Reshaping a minibinder for an IDEAL domain-containing protein

The binder covers a mostly helical surface of its target, an IDEAL domain-containing protein from Bacillaceae. Hydrophobic side chains lie there alongside polar and charged ones, with a loop near the end of the chain at one edge. All structures here are computed, and each rise or fall in binding is a prediction that no measurement has confirmed.

The target sequence is: MDLIVSSENGIKVECLEYGYKKENLVSHSKTLQCGDVLTVSNKGKYVVGVGWFVLISVNKKIKDYMWTKELEEAIHSNKTMPIIDCMLDYFNVSFQLDRALESRNKQLFLSLSEKKTKLSFLYNRISGKLPVGL

The starting binder is: SIEEVKRAIDRKLDTYDPETVAASTIRLIDFFVSLDPATAAQKRALLEELLKDPRFSPFGPVGGAFRREIEKLR

Predicted starting complex, target first:
Amino acid sequence: MDLIVSSENGIKVECLEYGYKKENLVSHSKTLQCGDVLTVSNKGKYVVGVGWFVLISVNKKIKDYMWTKELEEAIHSNKTMPIIDCMLDYFNVSFQLDRALESRNKQLFLSLSEKKTKLSFLYNRISGKLPVGL
Amino acid sequence: SIEEVKRAIDRKLDTYDPETVAASTIRLIDFFVSLDPATAAQKRALLEELLKDPRFSPFGPVGGAFRREIEKLR
Repeated sequence: MDLIVSSENGIKVECLEYGYKKENLVSHSKTLQCGDVLTVSNKGKYVVGVGWFVLISVNKKIKDYMWTKELEEAIHSNKTMPIIDCMLDYFNVSFQLDRALESRNKQLFLSLSEKKTKLSFLYNRISGKLPVGL
Repeated sequence: SIEEVKRAIDRKLDTYDPETVAASTIRLIDFFVSLDPATAAQKRALLEELLKDPRFSPFGPVGGAFRREIEKLR
């Protein structure tokens, strides 16, 4: 599953370096930036007393085992989203913007233009980095 | 996966009108088809798979748009 970080402040996640239980755990904090594309693999490591870490690729580059609790929290708080959802939002807002222009609805046009600005940034990060299979 | 696309379409129908969601879905398919220079046949197959879902009946606004897009393909 491919996600994009949509939070303007990014997200902070714990990355596993070493350890299989809470007492032995060595980890570091990493800040994922707005526009980072995350590829979530099916590979995980369980740390007793802490939980699951899942292997995630950031922008098809460095892979880290990231704590799943924080990733789930980021999804539920809308700080990340599936790239499919992001692309559909971009296209939907783009169509609505065209309609607002055609109908001469200035207030709606300005509102949609603001939404499209952020979505354009995210869309460009997706389209420039990934072929995505359906 | 197509199942991810189906769920995403359903989520967007909570926010956007059906005609806009249909158009945006077609543009999404065009984006993915353009990444692989294969084929009008791939686009047709994806749209036909979406039409199998009862939420996207070819007699409704979303499925109707998918059906009309299929009719444009050669």

Each variant is made from the best design so far, called the reference, and compared with it. Mutations are always in the binder, which has 74 residues, so any higher residue number belongs to the target.

What happens with K12R and Y16F? The binder's Lys12 forms salt bridges with the target's Asp85 and Asp89, and its Tyr16 hydrogen-bonds to Asp89 while resting against Asn92, Val93 and Gln96. Computed binding goes down. Arg12 keeps the salt bridges, but Phe16 has no hydroxyl to offer Asp89, which may explain the loss.

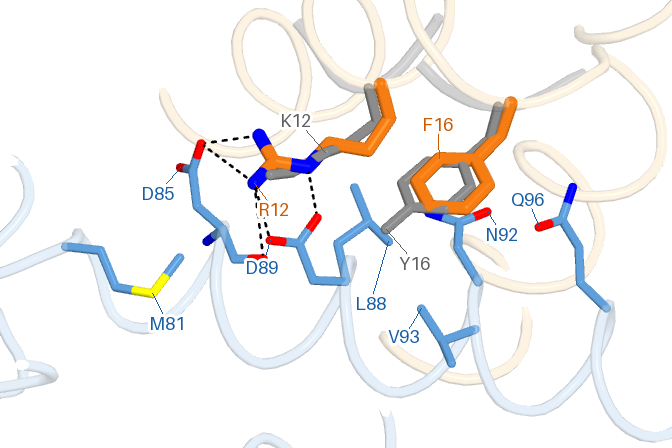
K12R and Y16F near the target's Asp85, Asp89 and Asn92, with old side chains gray, new ones orange and target residues blue. Dashes in these pictures mark polar contacts in a single prediction; the description keeps to bonds found in a majority of the models.

How do F32M and L35F fare? In the binder's second helix, Phe32 lies against the target's Ile84, Met87 and Leu134, while Leu35 grazes Leu130, Pro131 and Val132. The pair lowers computed binding. Phe35 meets Pro131, but Met32 finds no lasting contact, and the binder's Tyr16 loses its hydrogen bond. A flexible chain may fill this hydrophobic patch less well than a ring.

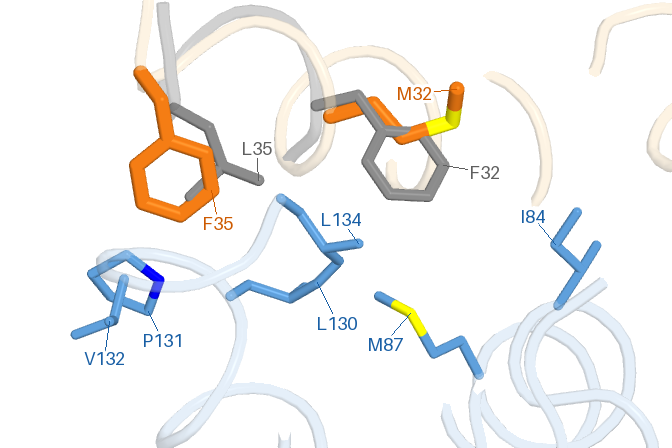
F32M and L35F beside the target's Ile84, Met87, Pro131 and Leu134.

What about E19K with S24R? The binder's Glu19 just reaches the target's Arg99, and Ser24 sits against Phe91, Asn92 and Phe95, hydrogen-bonding to Asn92. Computed binding goes down sharply, and the binder cannot be placed reliably. Arginine is probably too large for position 24, and Lys19 could repel Arg99.

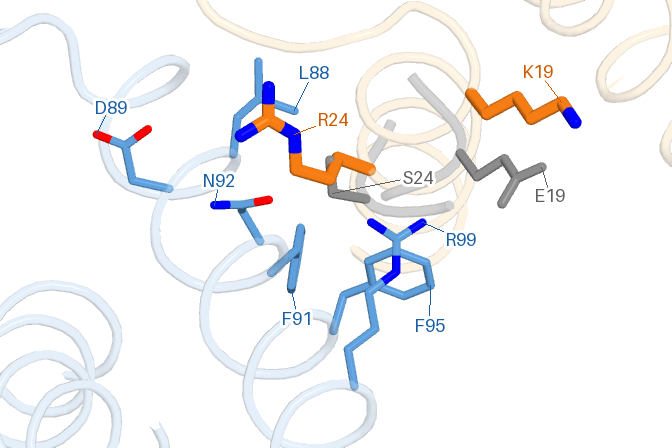
S24R and E19K with the target's Phe91, Asn92, Phe95 and Arg99.

Where do A23M and S24V lead? The binder's Ala23 touches the target's Phe95, next to Ser24 and its hydrogen bond to Asn92. Here computed binding goes down. Met23 still meets Phe95, and Val24 contacts Leu88, Phe91 and Asn92 without that bond. The binder's Glu19 gains a salt bridge to Arg99, but Lys12 loses its bridge to Asp85, so the added bulk may be shifting the fit.

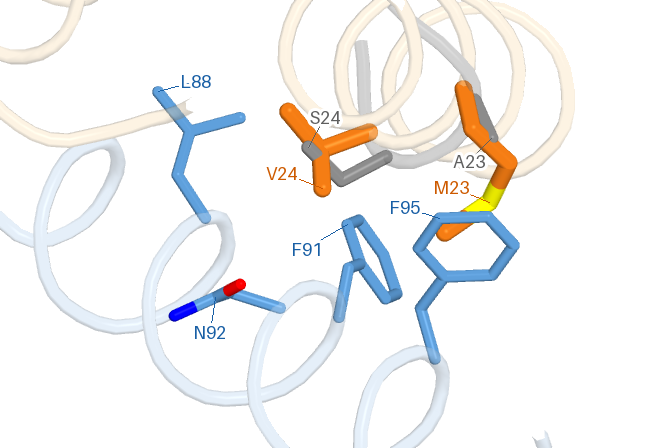
S24V and A23M facing the target's Leu88, Phe91, Asn92 and Phe95.

What follows from L28F and F31L? The binder's Leu28 nestles among the target's Met87, Leu88 and Phe91, and Phe31 touches Met87 and Ser127. The swap brings computed binding down. Phe28 adds Ile84, but Leu31 now meets Tyr123 and Leu130 instead, and the binder's Phe32 loses Ile84 and Met87. Shape seems to matter here as well as hydrophobicity.

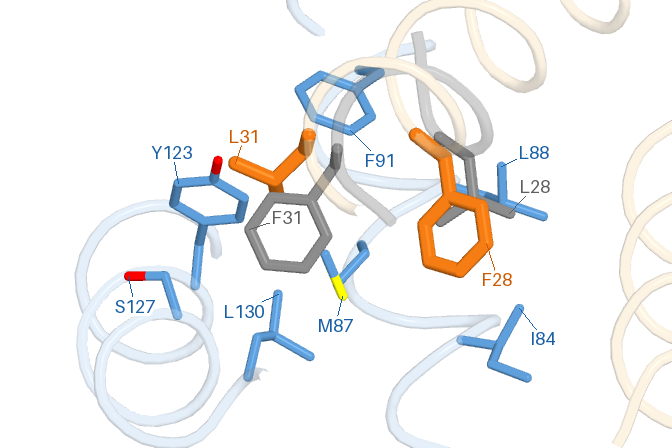
L28F and F31L among the target's Met87, Leu88, Phe91, Tyr123 and Leu130.

How does the binder respond to A8I and F31V? Ala8, in its first helix, brushes the target's Ile84, Asp85 and Leu88, while Phe31 rests on Met87 and Ser127. Computed binding is about level, and the starting design remains the reference. Ile8 sits against the target's Met1, Pro82, Ile84 and Asp85, whereas Val31 makes only faint contact and the binder's Arg11 loses its salt bridge. Gains and losses may cancel.

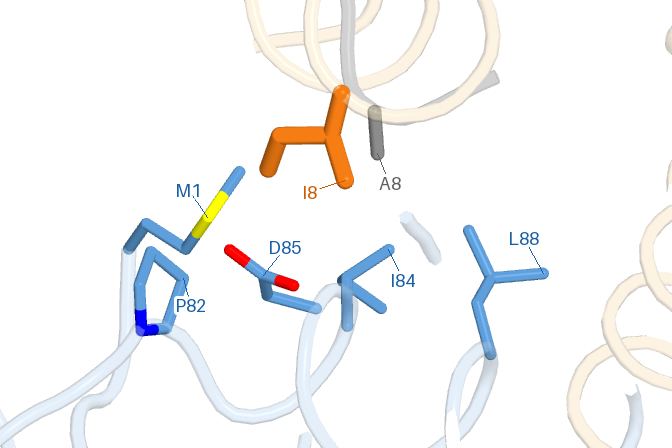
A8I beside the target's Met1, Pro82, Ile84 and Asp85.

What do Y16H and S24F do? The binder's Tyr16, in a loop, hydrogen-bonds to the target's Asp89, and Ser24 does the same with Asn92. Computed binding falls steeply. No trustworthy placement emerges, plausibly because a ring at position 24 crowds the target helix, though the shorter His16 may contribute.

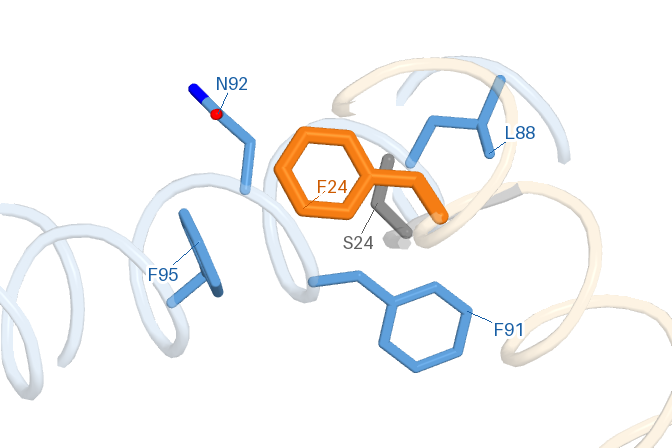
S24F with the target's Leu88, Phe91, Asn92 and Phe95.

And T20S with S24A? The binder's Thr20 touches the target's Asn92 and hydrogen-bonds to Arg99, while Ser24 bonds to Asn92. Computed binding goes up, and this variant becomes the reference. Ala24 fits against Phe91 and Asn92, and Ser20 takes over the hydrogen bond to Asn92 while touching Phe95. The binder's Glu19 now meets Phe95 and forms a salt bridge with Arg99. Smaller side chains probably let the helices sit more snugly, although neither mutation is tested alone.

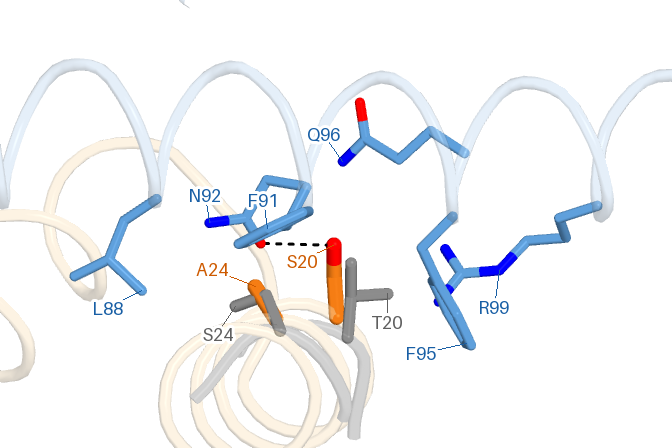
S24A and T20S near the target's Phe91, Asn92, Phe95 and Arg99.

What comes of V5A and F31M? The binder's Val5 skims the target's Ile84, and in this reference Phe31 contacts Met87, Tyr123, Ser127 and Leu130. Computed binding goes down. Ala5 still skims Ile84, while Met31 gains Phe91 but gives up Ser127 and Leu130. The ring may span this patch better, or Val5 may help support the binder's fold.

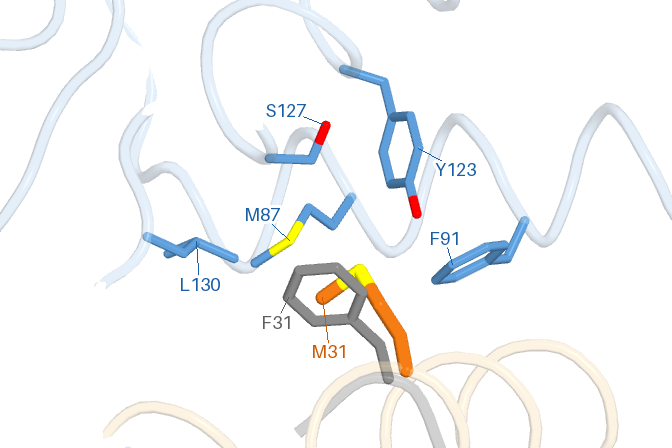
F31M among the target's Met87, Phe91, Tyr123, Ser127 and Leu130.

How do D17N and V21P affect things? The binder's Asp17 forms a salt bridge with the target's Arg99, and the backbone of Val21 hydrogen-bonds to Asn92. There is a large drop in computed binding, with the binder's position left uncertain. Asparagine removes the charge, and proline, which lacks a backbone amide hydrogen, could disturb the helix where it meets Asn92.

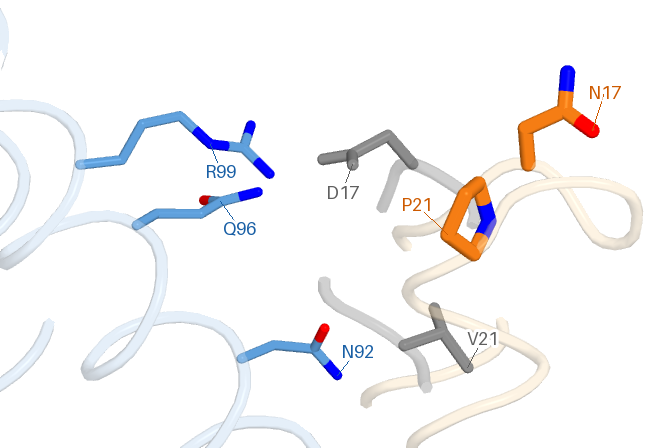
D17N and V21P, with the variant laid onto the earlier design's pose, near the target's Asn92, Gln96 and Arg99.

What is the effect of E19Y and L28M? The binder's Glu19 touches the target's Phe95 and pairs with Arg99, while Leu28 contacts Ile84, Met87, Leu88 and Phe91. Computed binding goes far down. Met28 keeps the same partners, but Tyr19 hardly reaches Arg99. The lost salt bridge is the more visible cause, though methionine may also fit less well.

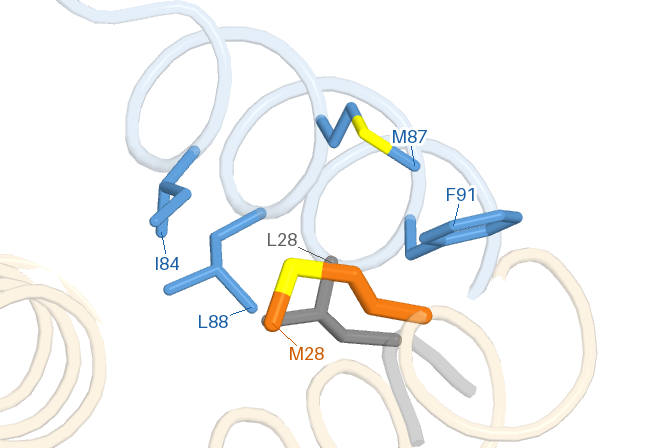
L28M against the target's Ile84, Met87, Leu88 and Phe91.

What happens with A41P and E69T? Ala41 and Glu69, in the binder's third and fourth helices, have no persistent contact with the target. Computed binding goes up, making this variant the reference. Neither new residue holds a contact either, and the binder's Glu4 and Phe31 loosen from Ile84 and Tyr123, respectively. The contacts do not explain the gain, which might come from the binder's own fold.

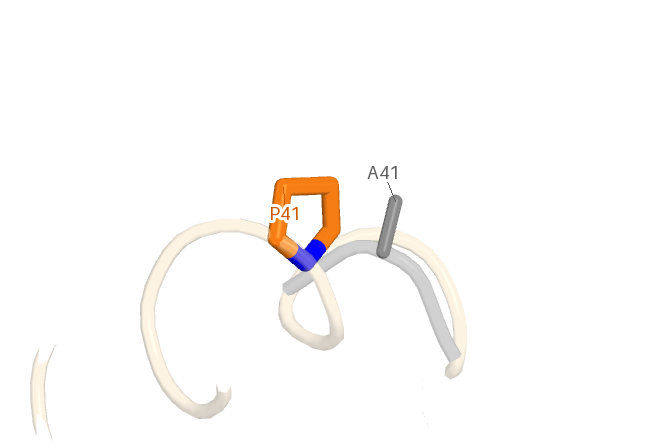
A41P, with the old binder laid onto the new pose and no target residue close enough to draw.

Where do L35R and D36N take the design? The binder's Leu35 now rests on the target's Leu130, and Asp36, in the following loop, makes no regular contact. Computed binding goes down a long way. Arg35 hydrogen-bonds to the backbone of Ser127 but gives up Leu130, and Asn36 stays clear of the target. A charge may suit this hydrophobic edge poorly, or Asp36 may help shape the binder's loop.

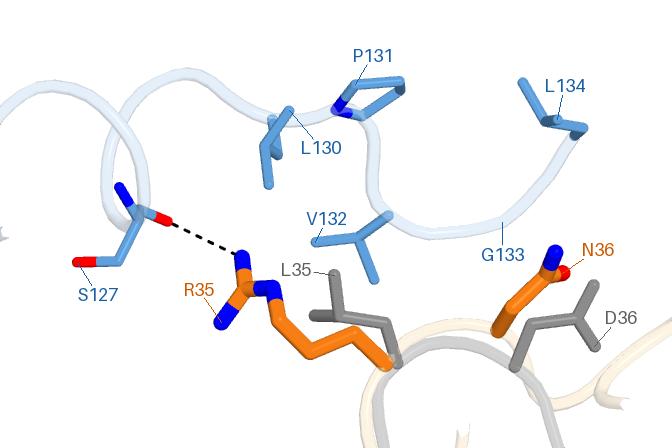
L35R and D36N near the target's Ser127, Leu130, Pro131 and Leu134.

How about V21Q and L28R? The binder's Val21 bonds through its backbone to the target's Asn92, and Leu28 lies among Met87, Leu88 and Phe91. The result is a steep fall in computed binding and no dependable model of the complex. Burying arginine among hydrophobic side chains is a likely cause, though Gln21 cannot be cleared.

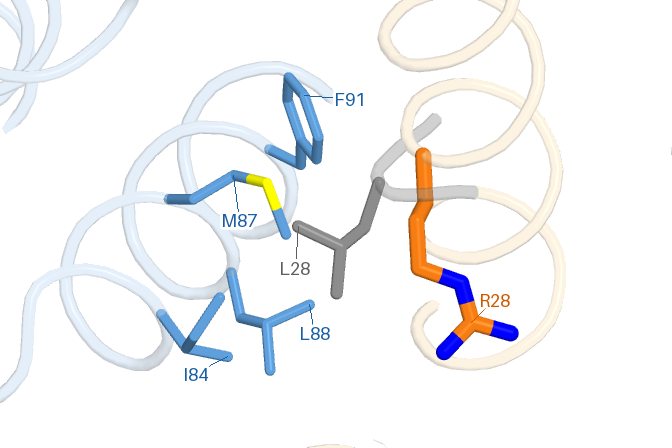
L28R with the target's Ile84, Met87, Leu88 and Phe91.

What do E4Y and T25Y bring? The binder's Glu4 lightly touches the target's Met1 and Ile84, and Thr25 grazes Leu88. With both tyrosines, computed binding goes down. Tyr4 settles against Ile84 while the binder's Ala8 loses that contact, and Tyr25 still only grazes Leu88. The contacts offer no clear reason for the decline.

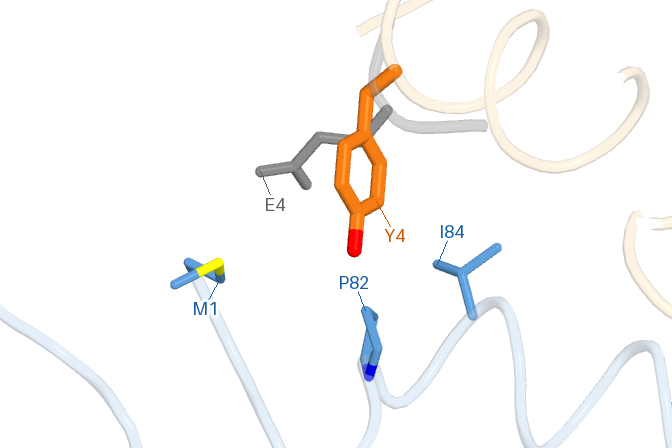
E4Y beside the target's Met1, Pro82 and Ile84.

How do A24H and D36L turn out? The binder's Ala24 sits against the target's Phe91 and Asn92, while Asp36 stays away from the interface. Computed binding drops heavily, and the binder has no convincing placement. Histidine, like arginine and phenylalanine, probably overfills position 24, although losing Asp36 may also matter.

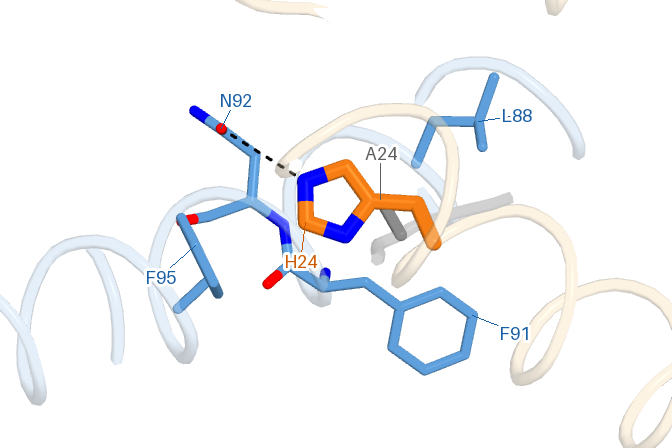
A24H facing the target's Leu88, Phe91, Asn92 and Phe95.

What changes with E4D and R11M? The binder's Glu4 brushes the target's Met1 and Ile84, and Arg11 forms a salt bridge with Asp85. Computed binding is essentially unchanged, so the reference stays. Asp4 still brushes Ile84, Met11 has no lasting contact, and the binder's Lys12 also loses its bridge to Asp85. Pairing with Asp85 therefore appears dispensable here.

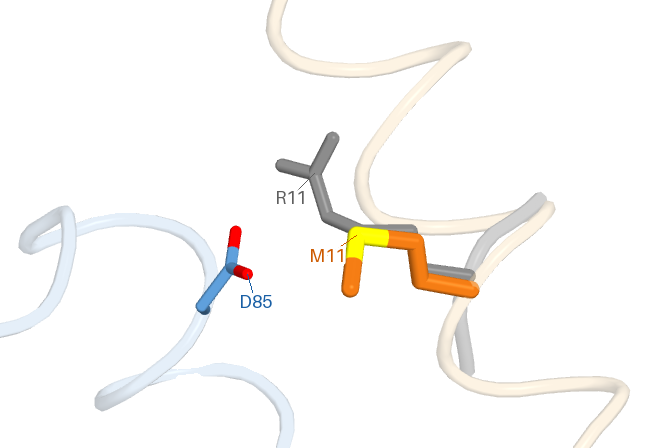
R11M near the target's Asp85.

What results from A8E and F32K? The binder's Ala8 touches the target's Ile84, and Phe32 lies against Leu134. Computed binding goes down. Glu8 contacts Ile84 and Asp85, bringing like charges together, while Lys32 scarcely reaches Leu134. Repulsion and lost hydrophobic contact could both contribute.

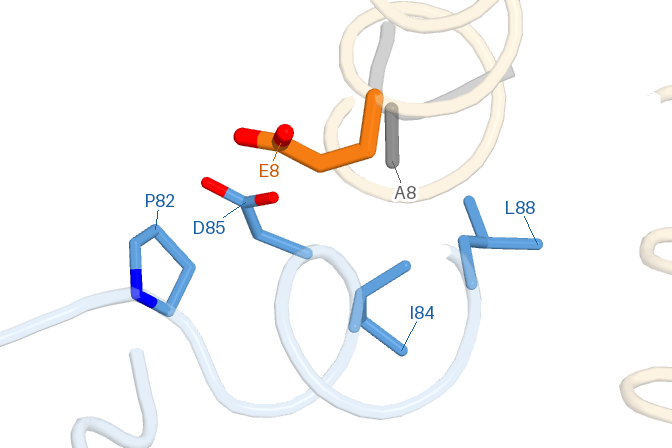
A8E beside the target's Pro82, Ile84, Asp85 and Leu88.

The best design overall carries T20S, S24A, A41P and E69T. Its computed binding is far above that of the start, and its interface is modelled with confidence.

Its sequence is: SIEEVKRAIDRKLDTYDPESVAAATIRLIDFFVSLDPATAPQKRALLEELLKDPRFSPFGPVGGAFRRTIEKLR

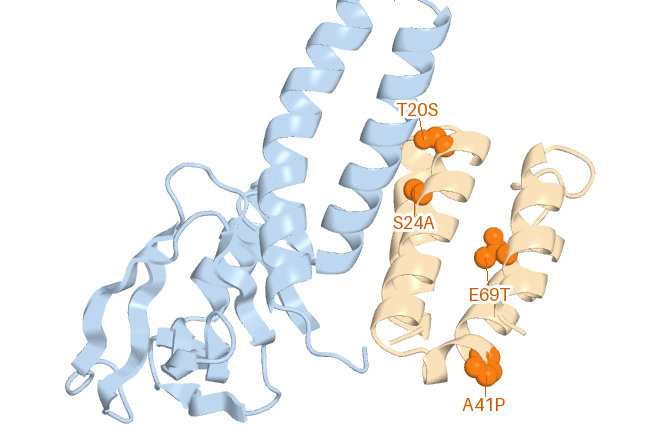
The whole final complex, with the target pale blue, the binder pale orange and side chains that differ from the start as orange spheres.

Because the mutations come in pairs, what this target wants from a binder is inferred from patterns. The predictions favor small side chains at the center, with the binder's Ser20 hydrogen-bonding to the target's Asn92 and Ala24 tucked against Phe91 and Asn92. Beside them, they favor a hydrophobic run: Leu28 against the target's Met87, Leu88 and Phe91, Phe31 against Met87 and Leu130, Phe32 against Leu134, and Leu35 against Leu130.

On the polar side, they favor the binder's acidic Asp17 and Glu19 facing the target's Arg99, Lys12 and the Tyr16 hydroxyl facing Asp89, and Val21 kept where its backbone meets Asn92. Pro41 and Thr69 are favored as a pair, for reasons the interface does not reveal. The predictions argue against bulk at binder position 24, positive charge at 28, 32 or 35, an acid at 8 next to the target's Asp85, and removing the negative charges that face Arg99.